# Editing a nanobody against an endospore appendages core domain-containing protein

The target was an endospore appendages core domain-containing protein from Legionellaceae, possibly just one domain of it.

Target sequence: MMKQLNILFLTISMLFTAHQAQAMNLDLAPKGDKVLTNNTMWTIHATCHIHASSAKKTIKIHGVKNNSQVNGKSLNAGQTTSMTVYAEKTVQVTAEPGAQVSIMNLSNEAVQAVCST

Starting nanobody, numbered sequentially along the chain: DVQLQASGGGSVQAGGSLRLSCVASQNISEGVSMGWYRQVPGSQRERVALIWLGYKIYAGSVEGRFTISRDNAKNSIYLQMNNLKPEDSAVYYCRAQFISAYWGQGTQVTVSS

This is the structural model for those sequences.
Amino acid sequence: MMKQLNILFLTISMLFTAHQAQAMNLDLAPKGDKVLTNNTMWTIHATCHIHASSAKKTIKIHGVKNNSQVNGKSLNAGQTTSMTVYAEKTVQVTAEPGAQVSIMNLSNEAVQAVCST
Amino acid sequence: DVQLQASGGGSVQAGGSLRLSCVASQNISEGVSMGWYRQVPGSQRERVALIWLGYKIYAGSVEGRFTISRDNAKNSIYLQMNNLKPEDSAVYYCRAQFISAYWGQGTQVTVSS
């Protein structure tokens, strides 16, 4: 009982460390798109570090389900926001349980984001 | 799960036209991109066309010749392929990008010289 609880705690800690150090690596190819979902039962607060060239690039984000925020701007279902990314930008993201967003890189250059909670 | 059924492939002479259709098993939000990819044996699947919120994006090799369209009432996307060239010969797959991509079965397009 206690040995199995200790193993479970270590497994949960490694999963939480992997999830917390699980920098969700978001690679947006040129003209590429991705869909992200908060499949947990709680609100996610994430910091995303953008890695891109110095040229300004347009990213569009569309709310598909439930509610999210990007840099404090609400992104509810059916809403779209644009952001300009370049170099080493930081973006704050909040996603309610079940929130789903679609992300499109409208530029001709790849954009990477590493997000952690 | 979403199922995608692609159709409309066939054989055509160079300069000809074909229209591909892809029907989804359920309604798909316009915020979920849909598109057409093609593959020749021994190569990676390449994106041909994508539609997302009314934006249409094409591979440079097909721009001006191919047109993607979406009919949400029929849960369908289409690829109108005009002025076909032998290098357009491939298996064409439709795709819907949820968290994971869902792929249709391929439909063969063969363009003869």

All structures and effects on binding here are a prediction model's educated guesses, not measurements.

## Step 1: L53Y/F98L

The nanobody's L53, in CDR2, rested against the target's H62, while F98, in CDR3, only grazed the target's V35. Changing both scored far below the starting design, which remained the current lead. The variant could not be placed reliably on the target. Tyrosine may have been too bulky beside H62, but this step could not separate the edits.

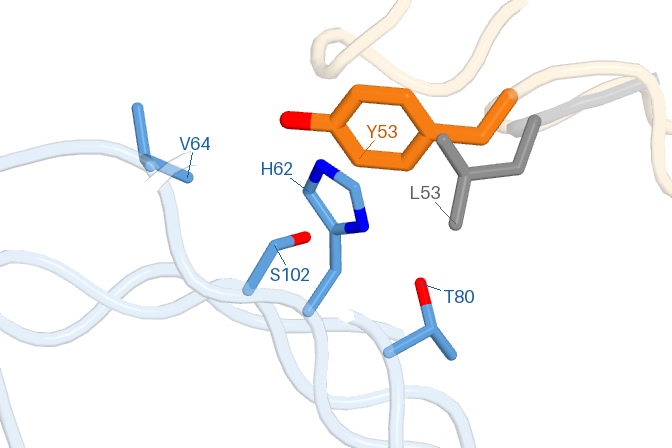
L53Y near target H62, V64, T80 and S102, with the old side chain gray, the new one orange and target residues blue. The close-ups each come from a single predicted structure, whose polar contacts are dashed; the description keeps to bonds found in a majority of the models.

## Step 2: W52F/I99S

CDR2's W52 lay against target K60, S102 and M104 and hydrogen-bonded to S102; CDR3's I99 touched target T37. The pair was predicted to be severely damaging. F52 still touched S102 and M104 but lost K60 and the hydrogen bond, as phenylalanine lacks tryptophan's reach and ring NH. New contacts, including hydrogen bonds from S99 to target T37 and from the nanobody's S29 to target H62, apparently did not compensate.

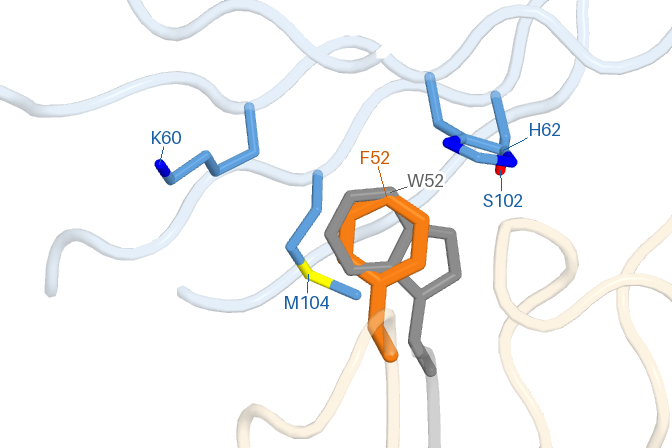
W52F among target K60, H62, S102 and M104.

## Step 3: L53H

This time the leucine beside target H62 changed alone, to histidine. The variant scored far below the current lead and had no dependable binding pose. A rigid, polar ring may be a poor substitute for an aliphatic side chain here.

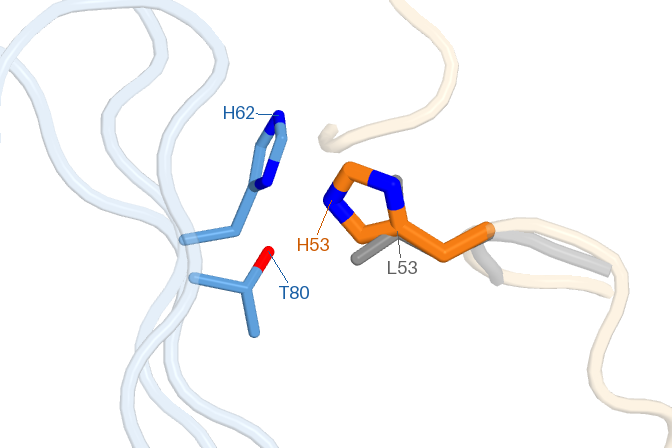
L53H laid onto the earlier design's pose, near target H62 and T80.

## Step 4: S33A

The nanobody's S33, in CDR1, hydrogen-bonded to the target's D33. Trimming it to alanine was predicted to be highly damaging, leaving the pose uncertain. Only a hydroxyl had gone, so that group probably helped secure the starting arrangement.

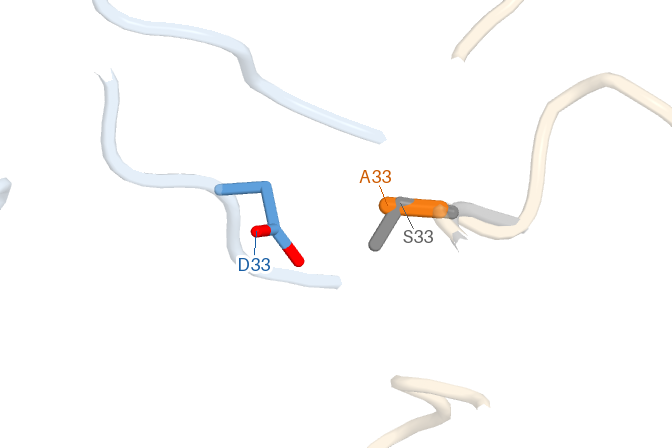
S33A beside target D33.

## Step 5: L53Q

Glutamine, flexible and polar, replaced the leucine that leaned on target H62. It scored below the current lead, even though Q53 stayed against H62 and hydrogen-bonded to it and to target T80. Such bonds may not repay the cost of taking an amide out of water.

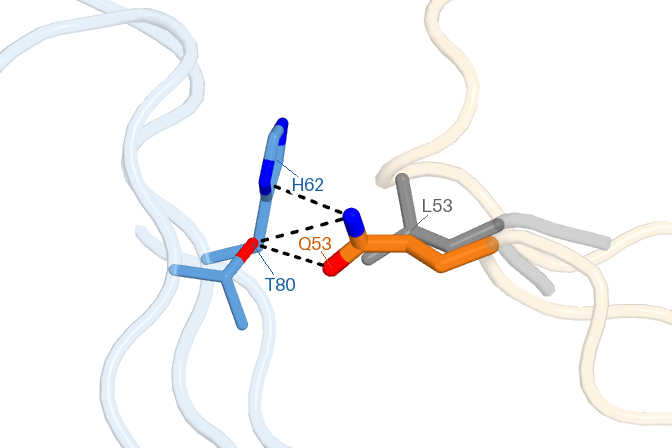
L53Q with target H62 and T80.

## Step 6: Y55T

CDR2's Y55 rested its ring on target K60. Threonine was predicted to be tolerated, leaving the current lead in place. T55 made no lasting contact with the target, which suggested that the ring had contributed little.

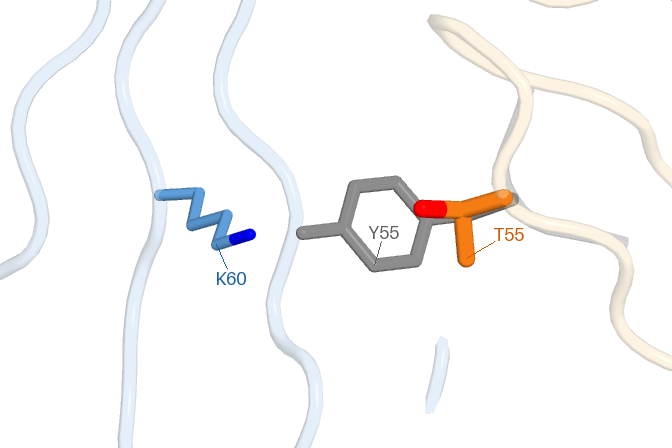
Y55T near target K60.

## Step 7: Y55S/F98D

Both the tyrosine on target K60 and the phenylalanine skimming target V35 became small polar residues. Together they scored below the current lead. S55 had no stable contact, D98 only brushed target V35 and Q100, and the nanobody's I57 lost its hold on target M104. Since losing the tyrosine ring had been tolerated, a charge beside nonpolar V35 was a plausible, unproven culprit.

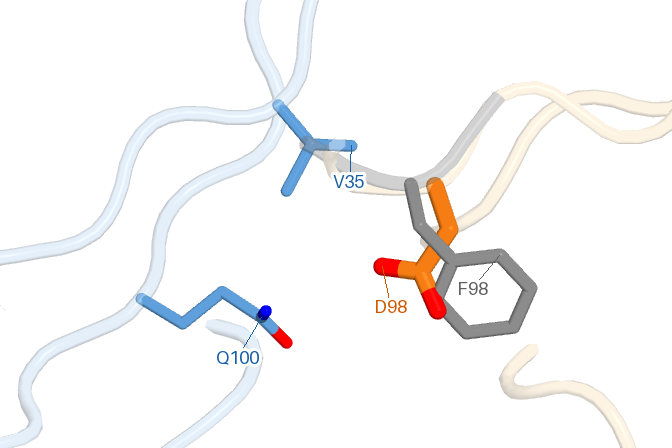
F98D near target V35 and Q100.

## Step 8: F98W

The nanobody's F98, in light contact with target V35, grew into tryptophan. The result scored level with the current lead and was not kept. W98 still only grazed V35, so the larger ring seemed to add no useful surface.

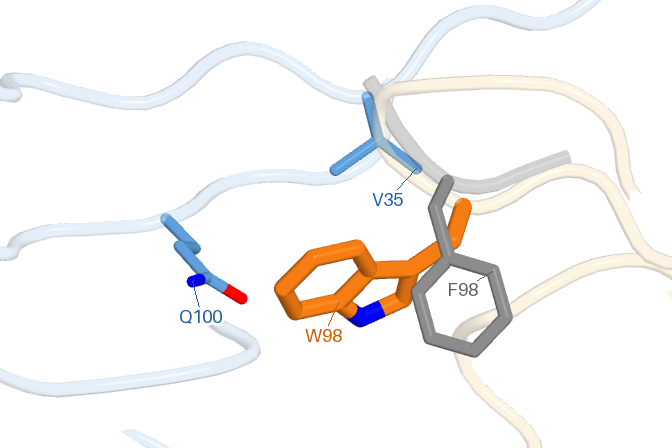
F98W near target V35 and Q100.

## Step 9: S29R/F98W

The same replacement of F98, near target V35, was paired with arginine at CDR1's S29, which skimmed target V64. The combination was predicted to be tolerated, and the current lead stayed. R29 hydrogen-bonded to the backbone of V64, and W98 settled against that residue. The nanobody's Y55 also gained a hydrogen bond to target K60 and contact with L106. Why these additions brought no gain was unclear.

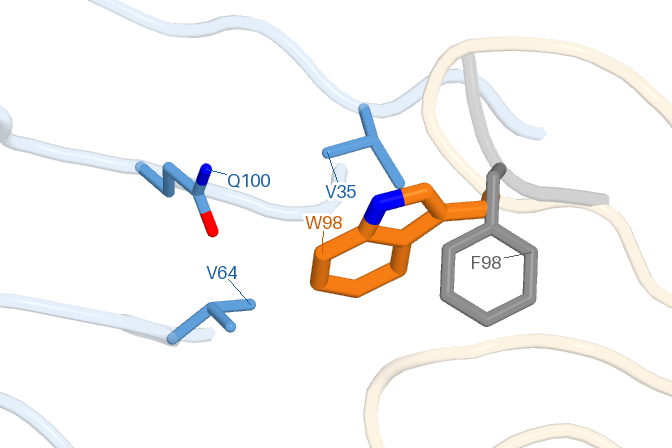
F98W near target V35, V64 and Q100, with the old binder laid onto the new pose.

## Step 10: L50Y/L53I

CDR2's L50 lightly touched target D33 and M104, and L53 sat against target H62. This double edit scored far below the current lead, with no trustworthy pose. Tyrosine might have crowded the interface, or isoleucine might have fitted badly; neither was tested alone.

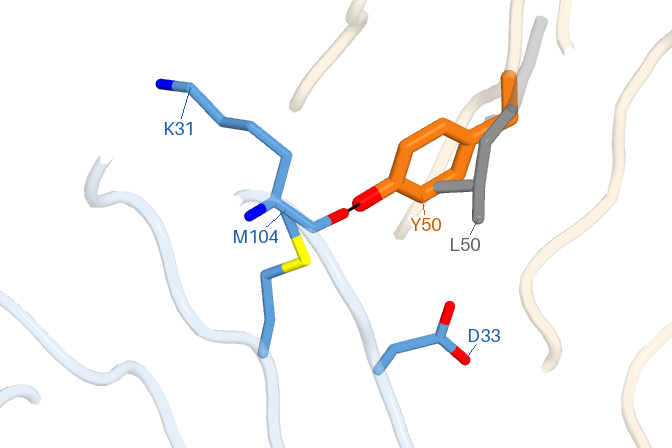
L50Y near target K31, D33 and M104.

## Step 11: F98L

The phenylalanine at the edge of target V35 now became leucine with no accompanying edit. This was predicted to be advantageous, and the variant became the current lead. L98 touched V35 just as lightly, so the contacts did not explain the gain. The result did implicate L53Y in the poor showing of step 1.

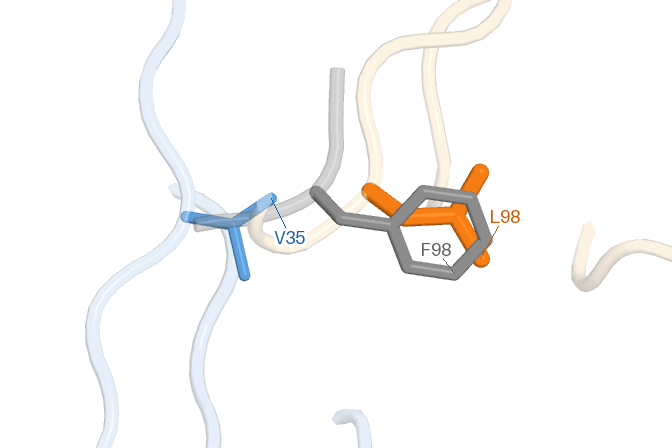
F98L beside target V35.

## Step 12: S100Y

The nanobody's S100, in CDR3, had no persistent target contact. With tyrosine there, the design scored about the same as the current lead and was set aside. Y100 found no steady partner either, suggesting that this position lay outside the working interface.

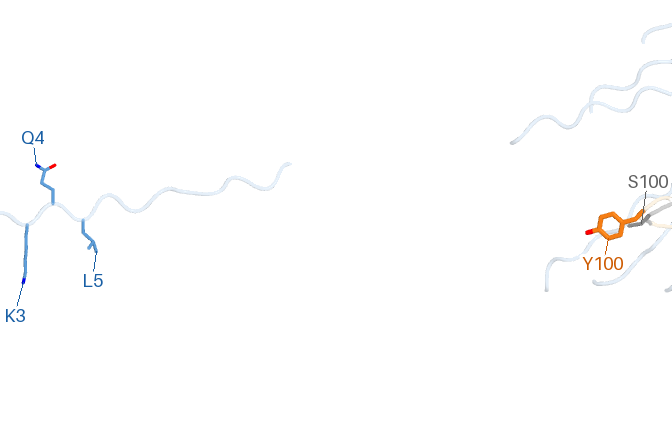
S100Y with target K3, Q4 and L5.

## Step 13: I99Y

CDR3's I99, nestled against target T37, was exchanged for tyrosine. The edit was predicted to be damaging. Y99 made only glancing contact with target V35, T37 and Q100, perhaps because a long, flat ring could not sit where compact isoleucine had.

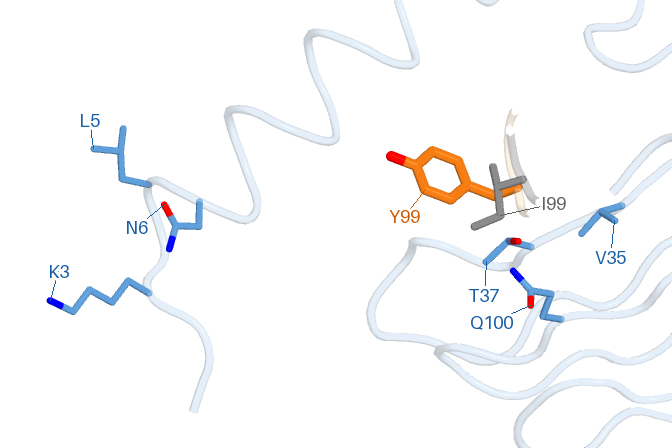
I99Y with target K3, L5, N6, V35, T37 and Q100.

## Step 14: L53V/Y55T

In the current lead, L53 lay against target H62, and Y55 against target K60 and L106. Shrinking both scored above that design, and the pair was carried forward alongside F98L. V53 kept the H62 contact, T55 merely brushed L106, and the nanobody's I99 came away from target T37. Y55T had been neutral earlier, hinting that a shorter nonpolar residue suited H62, although L53V was never tried alone.

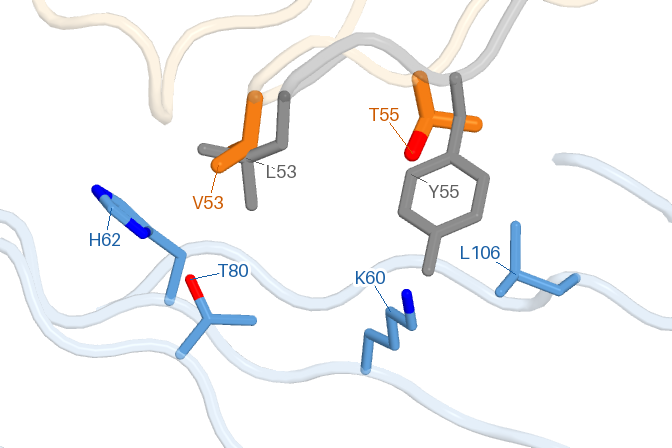
L53V and Y55T with target K60, H62, T80 and L106.

## Step 15: W52T

The nanobody's W52 now spanned target K60, H62, S102 and M104, still hydrogen-bonding to S102. Threonine scored far below the current lead, and no convincing pose emerged. So small a side chain presumably left this broad patch uncovered, in keeping with the loss when phenylalanine was tried in step 2.

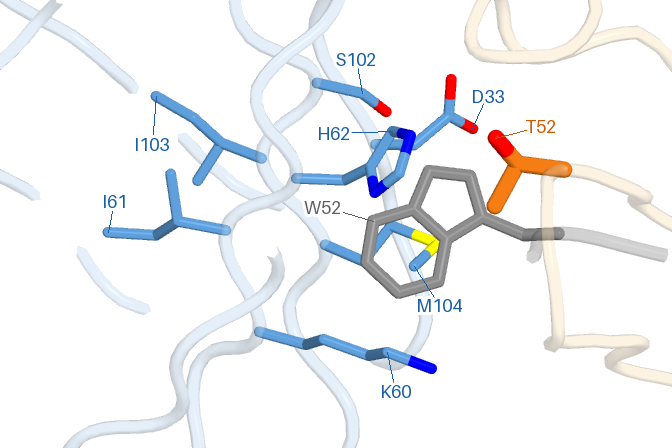
W52T among target D33, K60, I61, H62, S102, I103 and M104.

## Step 16: G31A

CDR1's G31 hydrogen-bonded through its backbone to target S102. Adding a methyl group was predicted to be advantageous, making this the current lead. A31 had no steady target contact, but its neighbor V32 now pressed against target H62, V64 and S102. Alanine restricts the backbone more than glycine does and may have reshaped the loop.

Meanwhile, the nanobody's R47 stopped lying against target K31, and its S33 lost the hydrogen bond to target D33. The bond that had seemed important in step 4 was apparently dispensable in this arrangement.

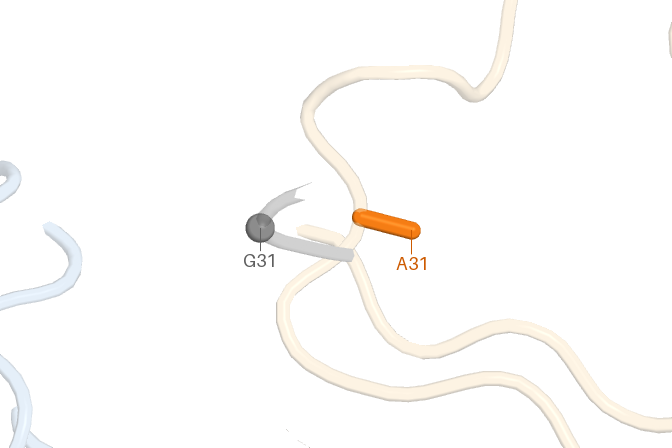
G31A, with the old binder laid onto the new pose and no target residue close enough to draw.

## Step 17: S33K/L50Y

The nanobody's S33 now only skimmed target D33, while L50 grazed D33 and M104. Lysine and tyrosine together were predicted to be severely damaging, and the pose became unreliable. Although lysine could in principle pair with aspartate, the larger side chains may have lacked room. Both variants containing L50Y had fared badly, but each carried another edit.

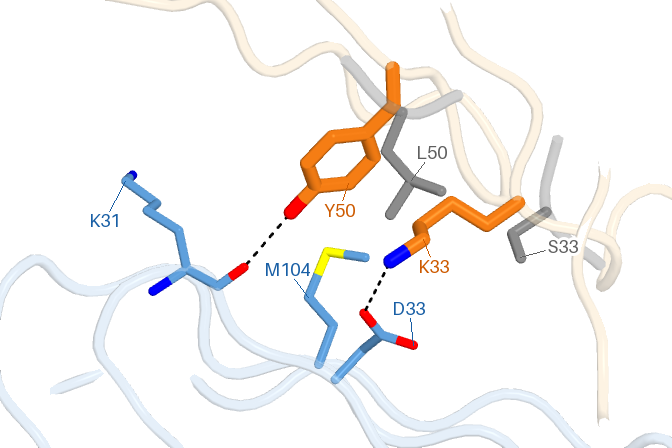
L50Y and S33K near target K31, D33 and M104.

## Step 18: I57V

CDR2's I57 sat against target K31 and M104. Valine, one carbon smaller, was predicted to be tolerated but was not adopted. V57 reached both residues only faintly, so a snug fit here seemed optional.

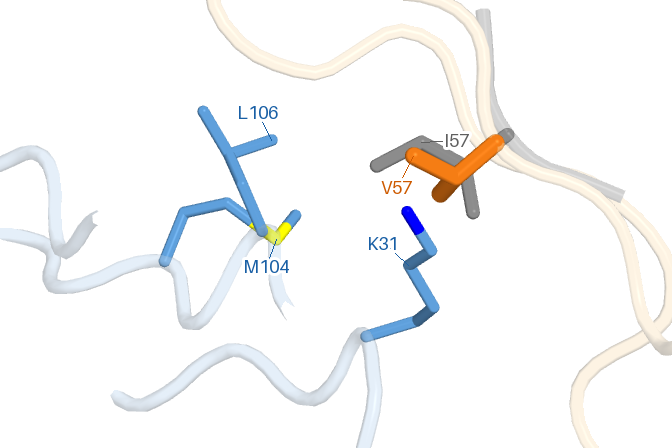
I57V near target K31, M104 and L106.

## Step 19: L50K/I99Q

The nanobody's L50 brushed target D33 and M104, and the backbone of I99 hydrogen-bonded to target Q100. The two polar replacements scored below the current lead.

K50 formed a salt bridge with target D33, hydrogen-bonded to the backbone of K31 and lay against M104, while Q99 hydrogen-bonded to target T37 and Q100. The nanobody's S33 regained its bond to D33. However, its V32 left target H62 and V64, and its R47 traded a hydrogen bond to the K31 backbone for packing against that residue. The new polar contacts may have displaced more valuable ones.

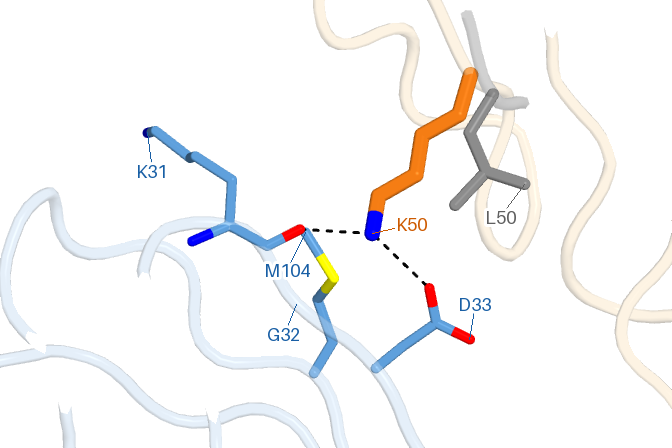
L50K with target K31, G32, D33 and M104.

## The final design

The best design overall came from step 16 and carried G31A/L53V/Y55T/F98L. It scored far above the starting nanobody, and its interface was predicted with confidence.

Final sequence: DVQLQASGGGSVQAGGSLRLSCVASQNISEAVSMGWYRQVPGSQRERVALIWVGTKIYAGSVEGRFTISRDNAKNSIYLQMNNLKPEDSAVYYCRAQLISAYWGQGTQVTVSS

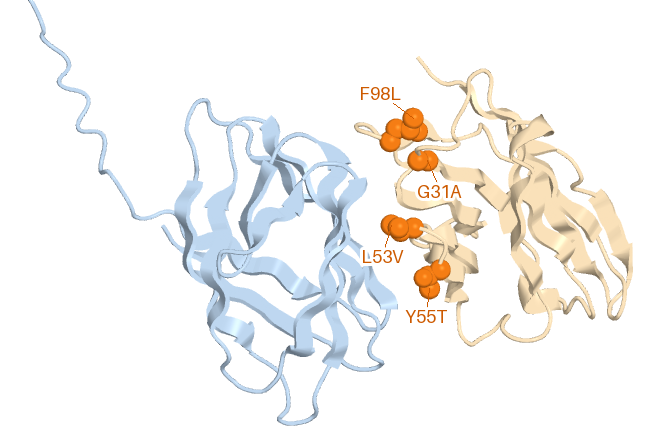
The whole final complex, with the target pale blue, the binder pale orange and side chains that differ from the start as orange spheres.

## What this target wants from a binder

The predictions favored a large aromatic residue lying across the target's strands. The nanobody's W52 filled that role, covering target D33, K60, H62, S102 and M104 and hydrogen-bonding to S102. Small nonpolar side chains flanked it: V53 against target H62, and V32 against H62, V64 and S102, a contact that appeared with alanine at nanobody position 31. I57 met target K31 and M104, though valine also served.

Framework residue R47 supplied a positive charge, forming a salt bridge with target D33 and a hydrogen bond to the K31 backbone. In CDR3, Q97 lay against target V35 and the I99 backbone bonded to target Q100. Leucine was preferred over aromatic rings at nanobody position 98, while positions 55 and 100 looked permissive.

The predictions argued against shrinking the nanobody's W52, putting rings or polar groups at 53, or placing tyrosine at 99. They also favored leaving S33 and L50 alone, though the evidence for L50 came only from paired edits. Extra hydrogen bonds did not reliably help: the modelled gains came with modest edits in and around the existing contacts.